Refining a minibinder against a hydrogenase maturation protease

The binder covered a largely helical surface on a hydrogenase maturation protease from a Hyphomicrobiaceae bacterium. One helix there presented both acidic and hydrophobic side chains, with another helical stretch and a proline-containing loop nearby. The binder, an 84-residue miniprotein, met this surface with four helices and its N-terminal loop.

Target sequence: MALTRPLVIGIGNPLAGDDAAGRLVARQLAARTVEFDVAEADGEATRLMSLLGGRKRVVIVDACRSGAPVGTVLKFEAHERPLPVDLSTLSSHGVGLAEAIEFARMLGGLPQHCTVYAIEGACFDLGQMVSQPVLASVDSLAALLREEFVVGLTPDAAC

Starting binder sequence: NLKGFSLMDPDNFKEFQKILKKGDFKEFRKDFKKQIDKAEEKVKESDELSDKEKKYYLKILKRLKKQINSSDFKDIYEKLKKQQ

Co-folded model of the target and the binder:
């Protein structure tokens, strides 16, 4: 299939409070568009390695816990440099994600654009609801990504 | 900010793609192990990485080295080959 379409990967445990944030972004995007592909993952490295393969542009959304205000969205360009060590200690999925990214980089198959967004969460316990600030950031980020993929097609979309 | 540290030599990318397309898993695994060994030396010898960054990247490389001997690695290889 055509792998020029962006892929958005939402990472998290949907049953664990704000850890659902990445999955919620992915689900909002899946509901409304055909300009990109959407996948969900639990953060395990082998699944992520498989998803990265064959793509030019991938966006990954995860949650973190760094002490920043809840709902803060951090952005990292993994194609420019390895993910910072701080992300691996601040996200329960950070080591698996870093493993998948470096695997893809070593094979020369890391997408030309690989962006990681991390949404600061407050509560990550099983059975917790997603907090209001995180839901707001999920909505804002989904809207941002929707706009970027539709508007940002200009280099490859001669129209 | 231009911190352009990379674990991978670009010339090795073309070699990996060639081996992946050939469909020889044993050769693929051998080359991947060599790339991990090269990356480990690069991290250890770096003057640009902090001790914290070195520890982190060596941890990631150790996990990848462990992966090459797992049945999951062959499954990943087969999936990547199909996506070509």
């Amino acid at each position: 299939m055509a792998l020029t379409r962006p892929l958005v990967i939402g990472i998290g445990n949907p049953l664990a409070g704000d850890d659902a944030a990445g999955r919620l972004v992915a689900r909002q995007l899946a509901a409304r568009t055909v300009e990109f592909d959407v996948a969900e993952a639990d953060g395990e490295a082998t699944r992520l390695m498989s998803l990265l393969g064959g793509r030019k542009r991938v966006v990954i959304v995860d949650a973190c816990r760094s002490g920043a205000p809840v709902g803060t969205v951090l952005k990292f360009e993994a194609h420019e440099r390895p993910l910072p060590v701080d992300l691996s200690t601040l996200s329960s999925h950070g080591v698996g994600l870093a493993e998948a990214i470096e695997f893809a980089r070593m094979l020369g198959g890391l997408p030309q654009h690989c962006t990681v967004y991390a949404i600061e969460g407050a509560c990550f316990d099983l059975g917790q609801m997603v907090s209001q600030p995180v839901l707001a950031s999920v909505d804002s980020l989904a809207a941002l990504l929707r706009e970027e993929f539709v508007v940002g097609l200009t280099p490859d979309a001669a129209c | 900010n231009l911190k352009g540290f990379s674990l991978m030599d670009p010339d090795n990318f073309k070699e990996f793609q060639k081996i992946l397309k050939k469909g020889d898993f044993k050769e693929f695994r051998k080359d991947f192990k060599k790339q991990i060994d090269k990356a480990e030396e690069k991290v250890k010898e770096s003057d640009e990485l902090s001790d914290k960054e070195k520890k982190y990247y060596l941890k990631i490389l150790k996990r990848l080295k462990k992966q090459i001997n797992s049945s999951d690695f062959k499954d990943i290889y087969e999936k990547l080959k199909k996506q070509q």

All structures and binding effects described here were computed, and none was measured. Each mutant was built from the best design so far, the incumbent, and compared with it. Replacements always refer to the binder.

The first mutant combined I76L and Q83L in helix 4. I76 had rested against target T46, M49 and F103, while Q83 hydrogen-bonded to the backbone of target S50. Predicted affinity fell, and the starting design stayed. The mutant could not be placed reliably on the target. Leucine cannot make glutamine's hydrogen bond, a possible cost, but neither replacement was tested alone.

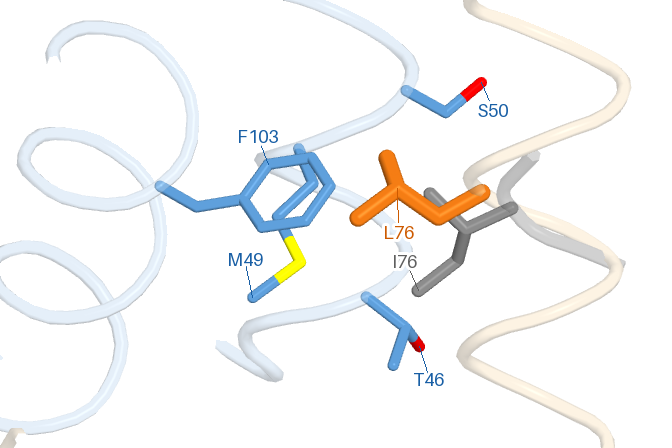
I76L, laid onto the earlier design's pose near T46, M49, S50 and F103, with the old side chain gray, the new one orange and target residues blue. These views use one predicted model apiece and draw its polar contacts as dashes; a bond that most other predictions lack is treated as absent in the text.

Next came Y56E and L64M in helix 3, where Y56 had touched target V85 and S88, and L64 target E99, E102 and F103. The pair was expected to hurt and was dropped. No dependable binding arrangement emerged. Glutamate may have been a poor substitute for a ring covering a valine, especially with the target's acidic D86 close by.

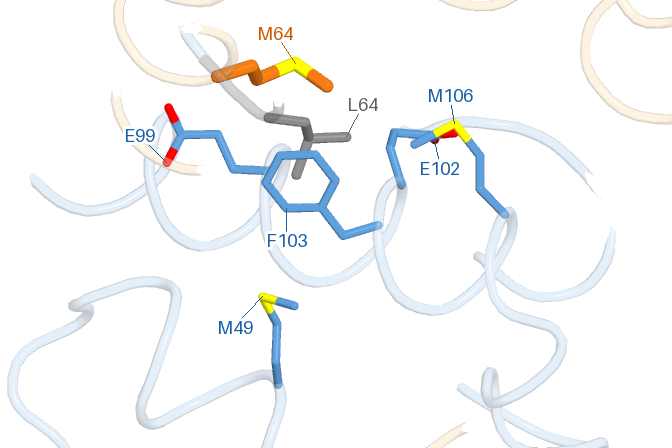
L64M beside target E99, E102, F103 and M106.

I60Q and K79S altered residues that had lain against target A98 and E102, and target S50, respectively. Predicted affinity decreased sharply, leaving the incumbent unchanged. The mutant's position on the target was uncertain. A polar amide at 60 might suit the small hydrophobic A98 poorly, though shortening K79 could also have mattered.

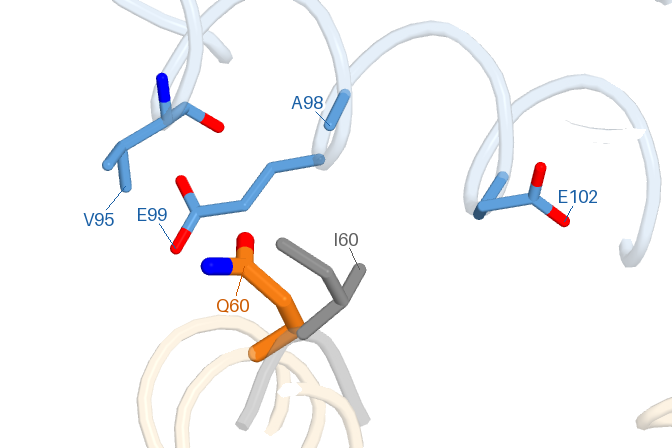
I60Q near target V95, A98, E99 and E102.

Y57F removed the hydroxyl from a helix 3 ring that sat against target P82. Predicted affinity rose, and this mutant became the incumbent. The ring kept its proline contact, while binder Q67, L80 and Q83 gained contacts with target M49, L107 and G54, respectively. Aromatic rings stack well on proline, and shedding the hydroxyl may have let the binder settle closer.

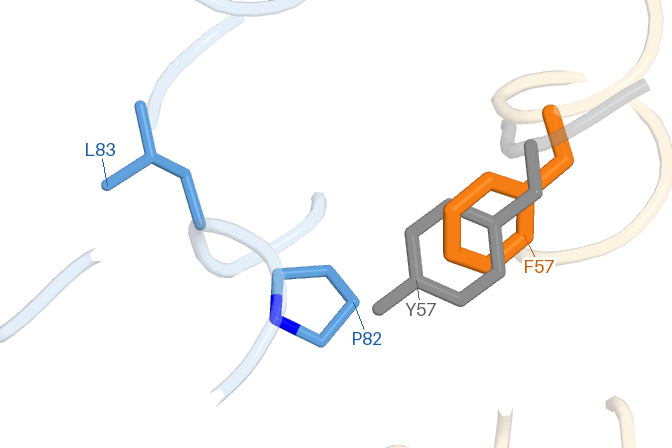
Y57F beside target P82 and L83.

L64M was then paired with Q67T. L64 had contacted target E99 and F103, and Q67 had touched target M49 and hydrogen-bonded to T46. Together they were expected to help, and both were kept. M64 reached target E102, F103 and M106, while T67 hydrogen-bonded to E99 and touched F103, although binder I76 and L80 lost that ring. Flexible methionine and a short hydroxyl-bearing neighbor plausibly suited this partly oily, partly acidic helix. The earlier setback with L64M may therefore have come from Y56E.

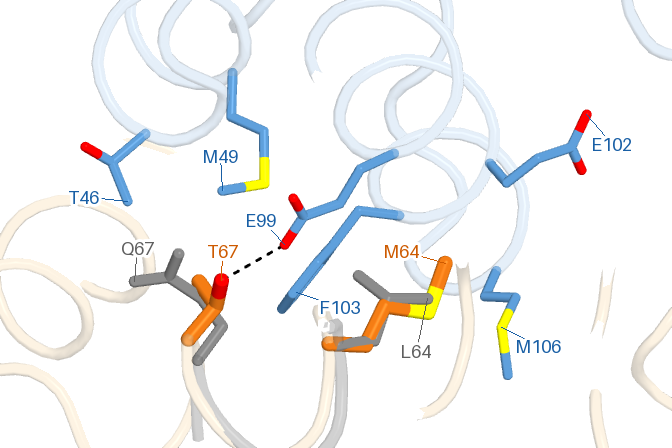
L64M and Q67T among target T46, M49, E99, E102, F103 and M106.

I60F put a ring in place of an isoleucine that now met target A98 and E99. Predicted affinity decreased, so isoleucine stayed. F60 added a contact with target E102, but the binder shifted, and helix 1 lost contacts with target L107 and G108 while forming others. The extra bulk probably displaced the binder, offsetting the local gain.

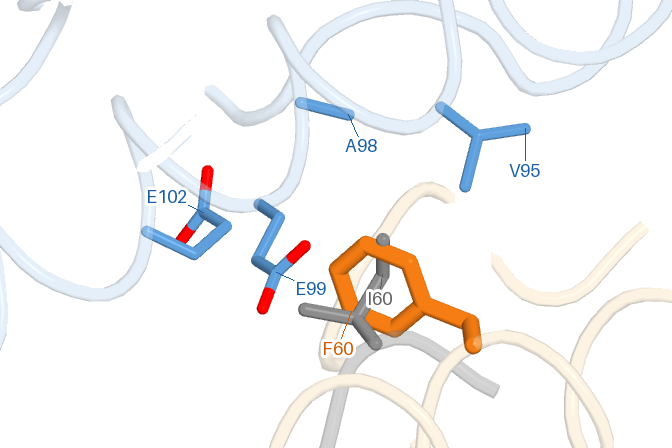
I60F near target V95, A98, E99 and E102.

Another mutant carried R63H and I76L. R63 had leaned on target V95 and formed a salt bridge with E99, and I76 had touched target T46 and M49. Predicted affinity fell steeply, and the pair was discarded. H63 kept both neighbors without the salt bridge, L76 exchanged T46 for S50, and binder L80 lost target L107. The missing charge pair may have contributed, but the replacements were not separated.

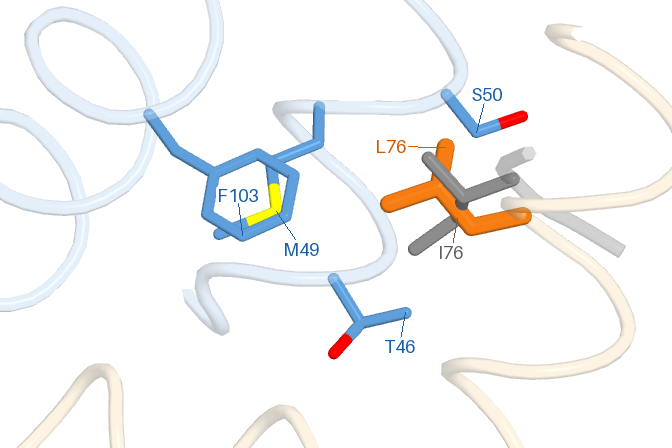
I76L beside target T46, M49, S50 and F103.

F5M changed an N-terminal loop residue that only grazed target P82. It was expected to hurt badly and was not kept. Methionine grazed P82 too, while binder L7 lost target M106 and Q17 lost its hydrogen bond to the target L107 backbone. The local contacts did not explain so large an effect; perhaps the ring had helped organize the loop.

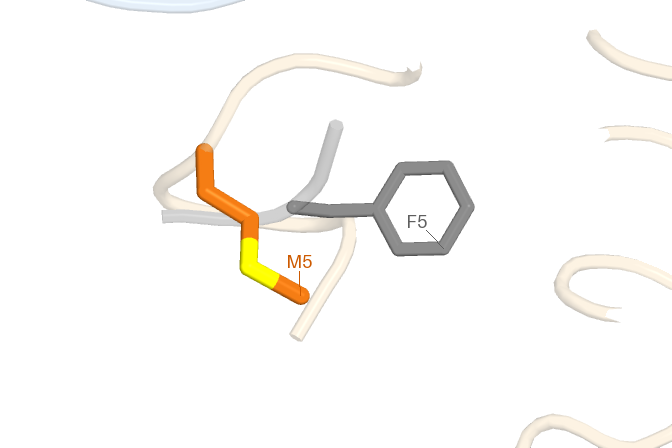
F5M, with no target residue close enough to be drawn.

K3E and Q83N lay near opposite ends of the binder. K3 had been close to the similarly charged target R81, and Q83 had touched target G54. Predicted affinity increased, giving a new incumbent. E3 formed a salt bridge with R81, and the shorter N83 retained G54. Turning repulsion into attraction was the likeliest explanation, although the asparagine may have shared the credit.

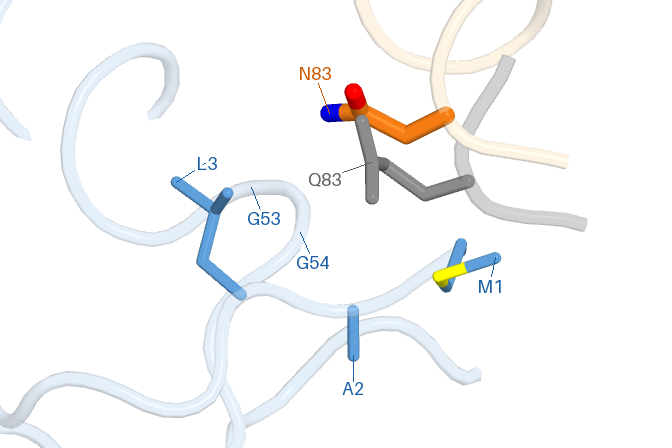
Q83N near target L3, G53 and G54.

D72S replaced a helix 4 aspartate that made only glancing contact with target T46. Predicted affinity fell, so aspartate remained. Serine sat more fully against T46, and binder T67 and I68 regained target F103. However, binder G4 lost a backbone hydrogen bond with target E80, and F5 left target P82. Those distant losses may have outweighed the gains, though their cause was unclear.

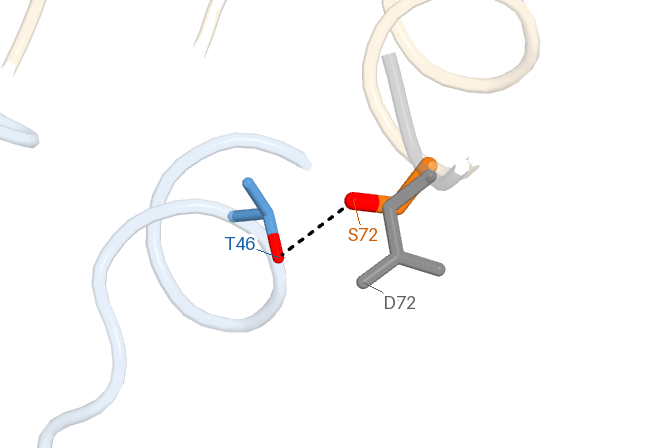
D72S beside target T46.

F28W, I60H, I76Y and Q84D were introduced together. F28 had touched target L107, I60 target A98 and E99, and I76 target T46, M49 and F103, while Q84 had no lasting partner. The set was expected to hurt severely and was rejected. The prediction settled on no trustworthy complex. Larger, more polar rings may have crowded the interface, but no single replacement could be blamed.

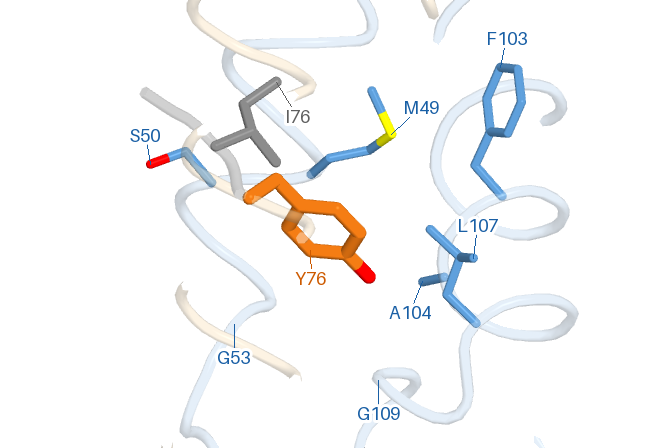
I76Y near target M49, S50, F103 and L107.

In helix 2, F32Y accompanied A39D. F32 had nestled against target F103, M106 and L107, and A39 had just brushed M106. A large decrease in predicted affinity followed, and the incumbent stood. Again the binder could not be positioned with confidence. Both replacements brought polar groups toward a hydrophobic patch, where giving up their water would probably be costly.

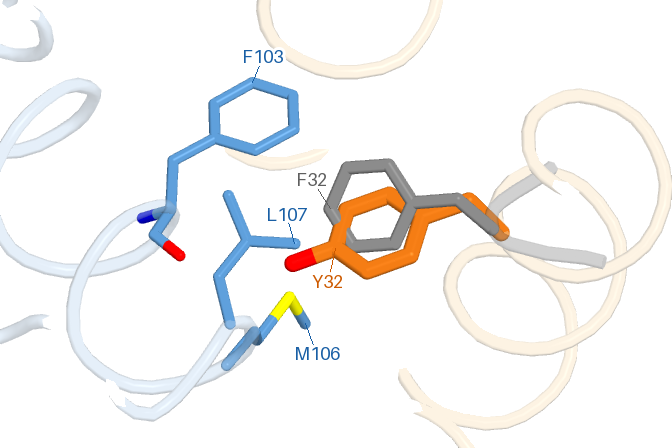
F32Y facing target F103, M106 and L107.

F32I, Y56S, F57M and I76F made up the next mutant. On the target, F32 had covered F103, M106 and L107; Y56 had met V85, S88 and A98; F57 had touched P82; and I76 had contacted T46, M49 and F103. Predicted affinity decreased, and none was retained. The binder shifted: I32 kept only M106, S56 hydrogen-bonded to S88 but lost A98, M57 had no stable partner, and F76 traded F103 for L107. The new ring apparently could not compensate for those removed.

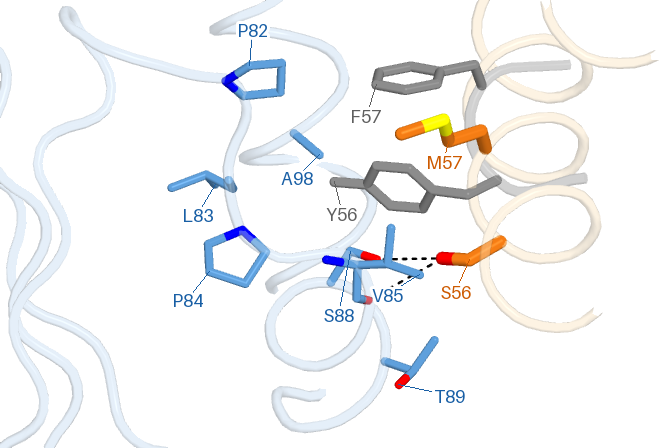
Y56S and F57M near target P82, V85, S88 and A98.

F13M was combined with N83Q, which restored the original glutamine. F13 had spanned target M106, L107 and G108, and N83 had touched target G54. These replacements were expected to hurt, so the incumbent was unchanged. M13 reached only M106, and Q83 moved to target G53. Methionine seemed to cover the end of the target helix less well than a ring, though the reversion might also have counted.

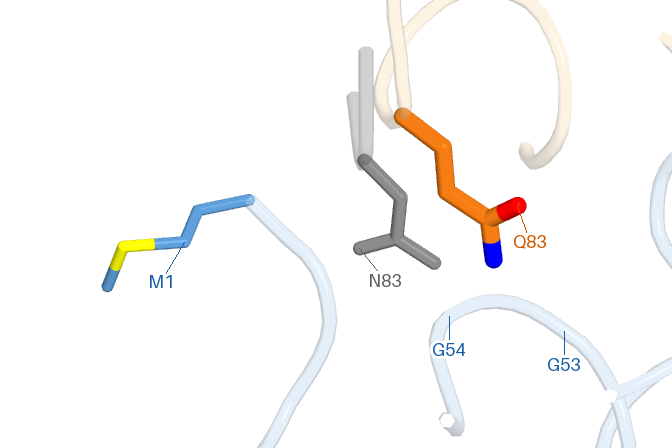
N83Q near target G53 and G54.

M8A and K59N were then tried alongside R63H and I76L. M8 had touched target M106, and K59 target V95. R63 still met target V95 and paired with E99, while I76 lay against target T46, M49 and F103. Predicted affinity rose, and all four were carried forward. A8 touched target R105, N59 drew back from V95, and H63 again lacked the salt bridge. L76 added target S50 to isoleucine's partners, binder L61 gained target M106, and N83 hydrogen-bonded to the target G53 backbone.

R63H and I76L had been far less favorable before, so the salt bridge was evidently dispensable in this setting. The smaller side chains at 8 and 59, or the intervening K3E and Q83N, may have changed how the pair fitted.

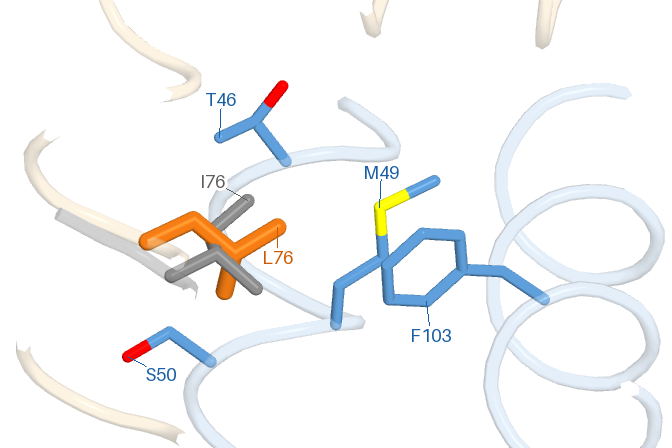
I76L among target T46, M49, S50 and F103.

F32L, L61I, D72N and F73Y were tested as a group. F32 had contacted target F103, M106 and L107, L61 had touched M106, D72 had skimmed T46, and F73 had rested on F103. Predicted affinity fell, and the group was dropped. L32 and I61 both lost M106, and Y73 made only faint contacts, although N72 sat more fully against T46. Thinner coverage of the hydrophobic patch was a plausible cause.

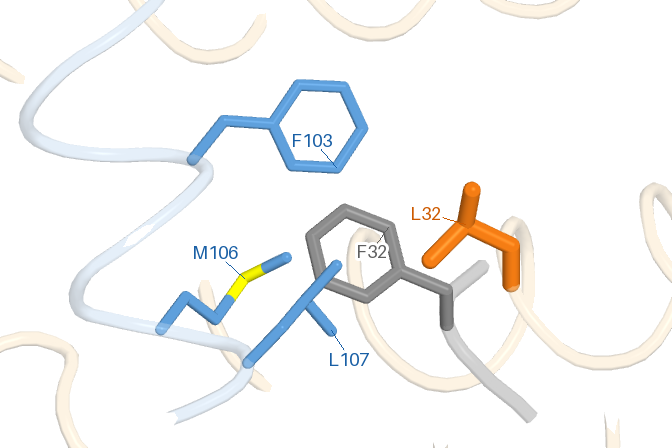
F32L facing target F103, M106 and L107.

The best design overall was therefore the incumbent carrying K3E, M8A, Y57F, K59N, R63H, L64M, Q67T, I76L and Q83N. Its predicted affinity was far higher than that of the start, and its interface was modelled with confidence.

Final binder sequence: NLEGFSLADPDNFKEFQKILKKGDFKEFRKDFKKQIDKAEEKVKESDELSDKEKKYFLNILKHMKKTINSSDFKDLYEKLKKNQ

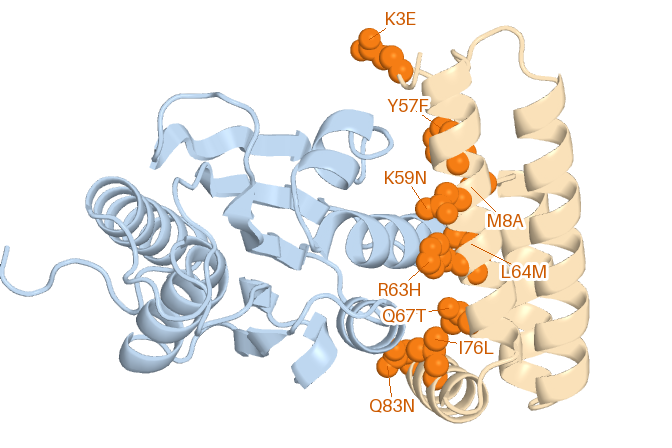
The final complex, with the target pale blue, the binder pale orange and side chains that differ from the start as orange spheres.

The predictions favored hydrophobic coverage of target F103, M106 and L107, supplied by binder phenylalanines 13, 16, 28, 32 and 73 together with L7, L61, M64 and L80. Along the target's P82 to S88 stretch, they favored phenylalanine at binder 57 and retained tyrosine at 56. Isoleucine suited binder 60 beside target A98, and an aliphatic side chain suited 76 beside target M49. The preferred polar partners were binder T67 for target E99, K52 for target D86, N83 for the target G53 backbone and, probably, an acid at 3 near target R81.

The predictions argued against a bulky ring at binder 60 and against giving up F5 or D72, despite their slight contacts. Less directly, they disfavored polar groups facing the hydrophobic patch and smaller side chains at 32. Much of that evidence came from combined replacements, and a pair disfavored in one background was accepted in another.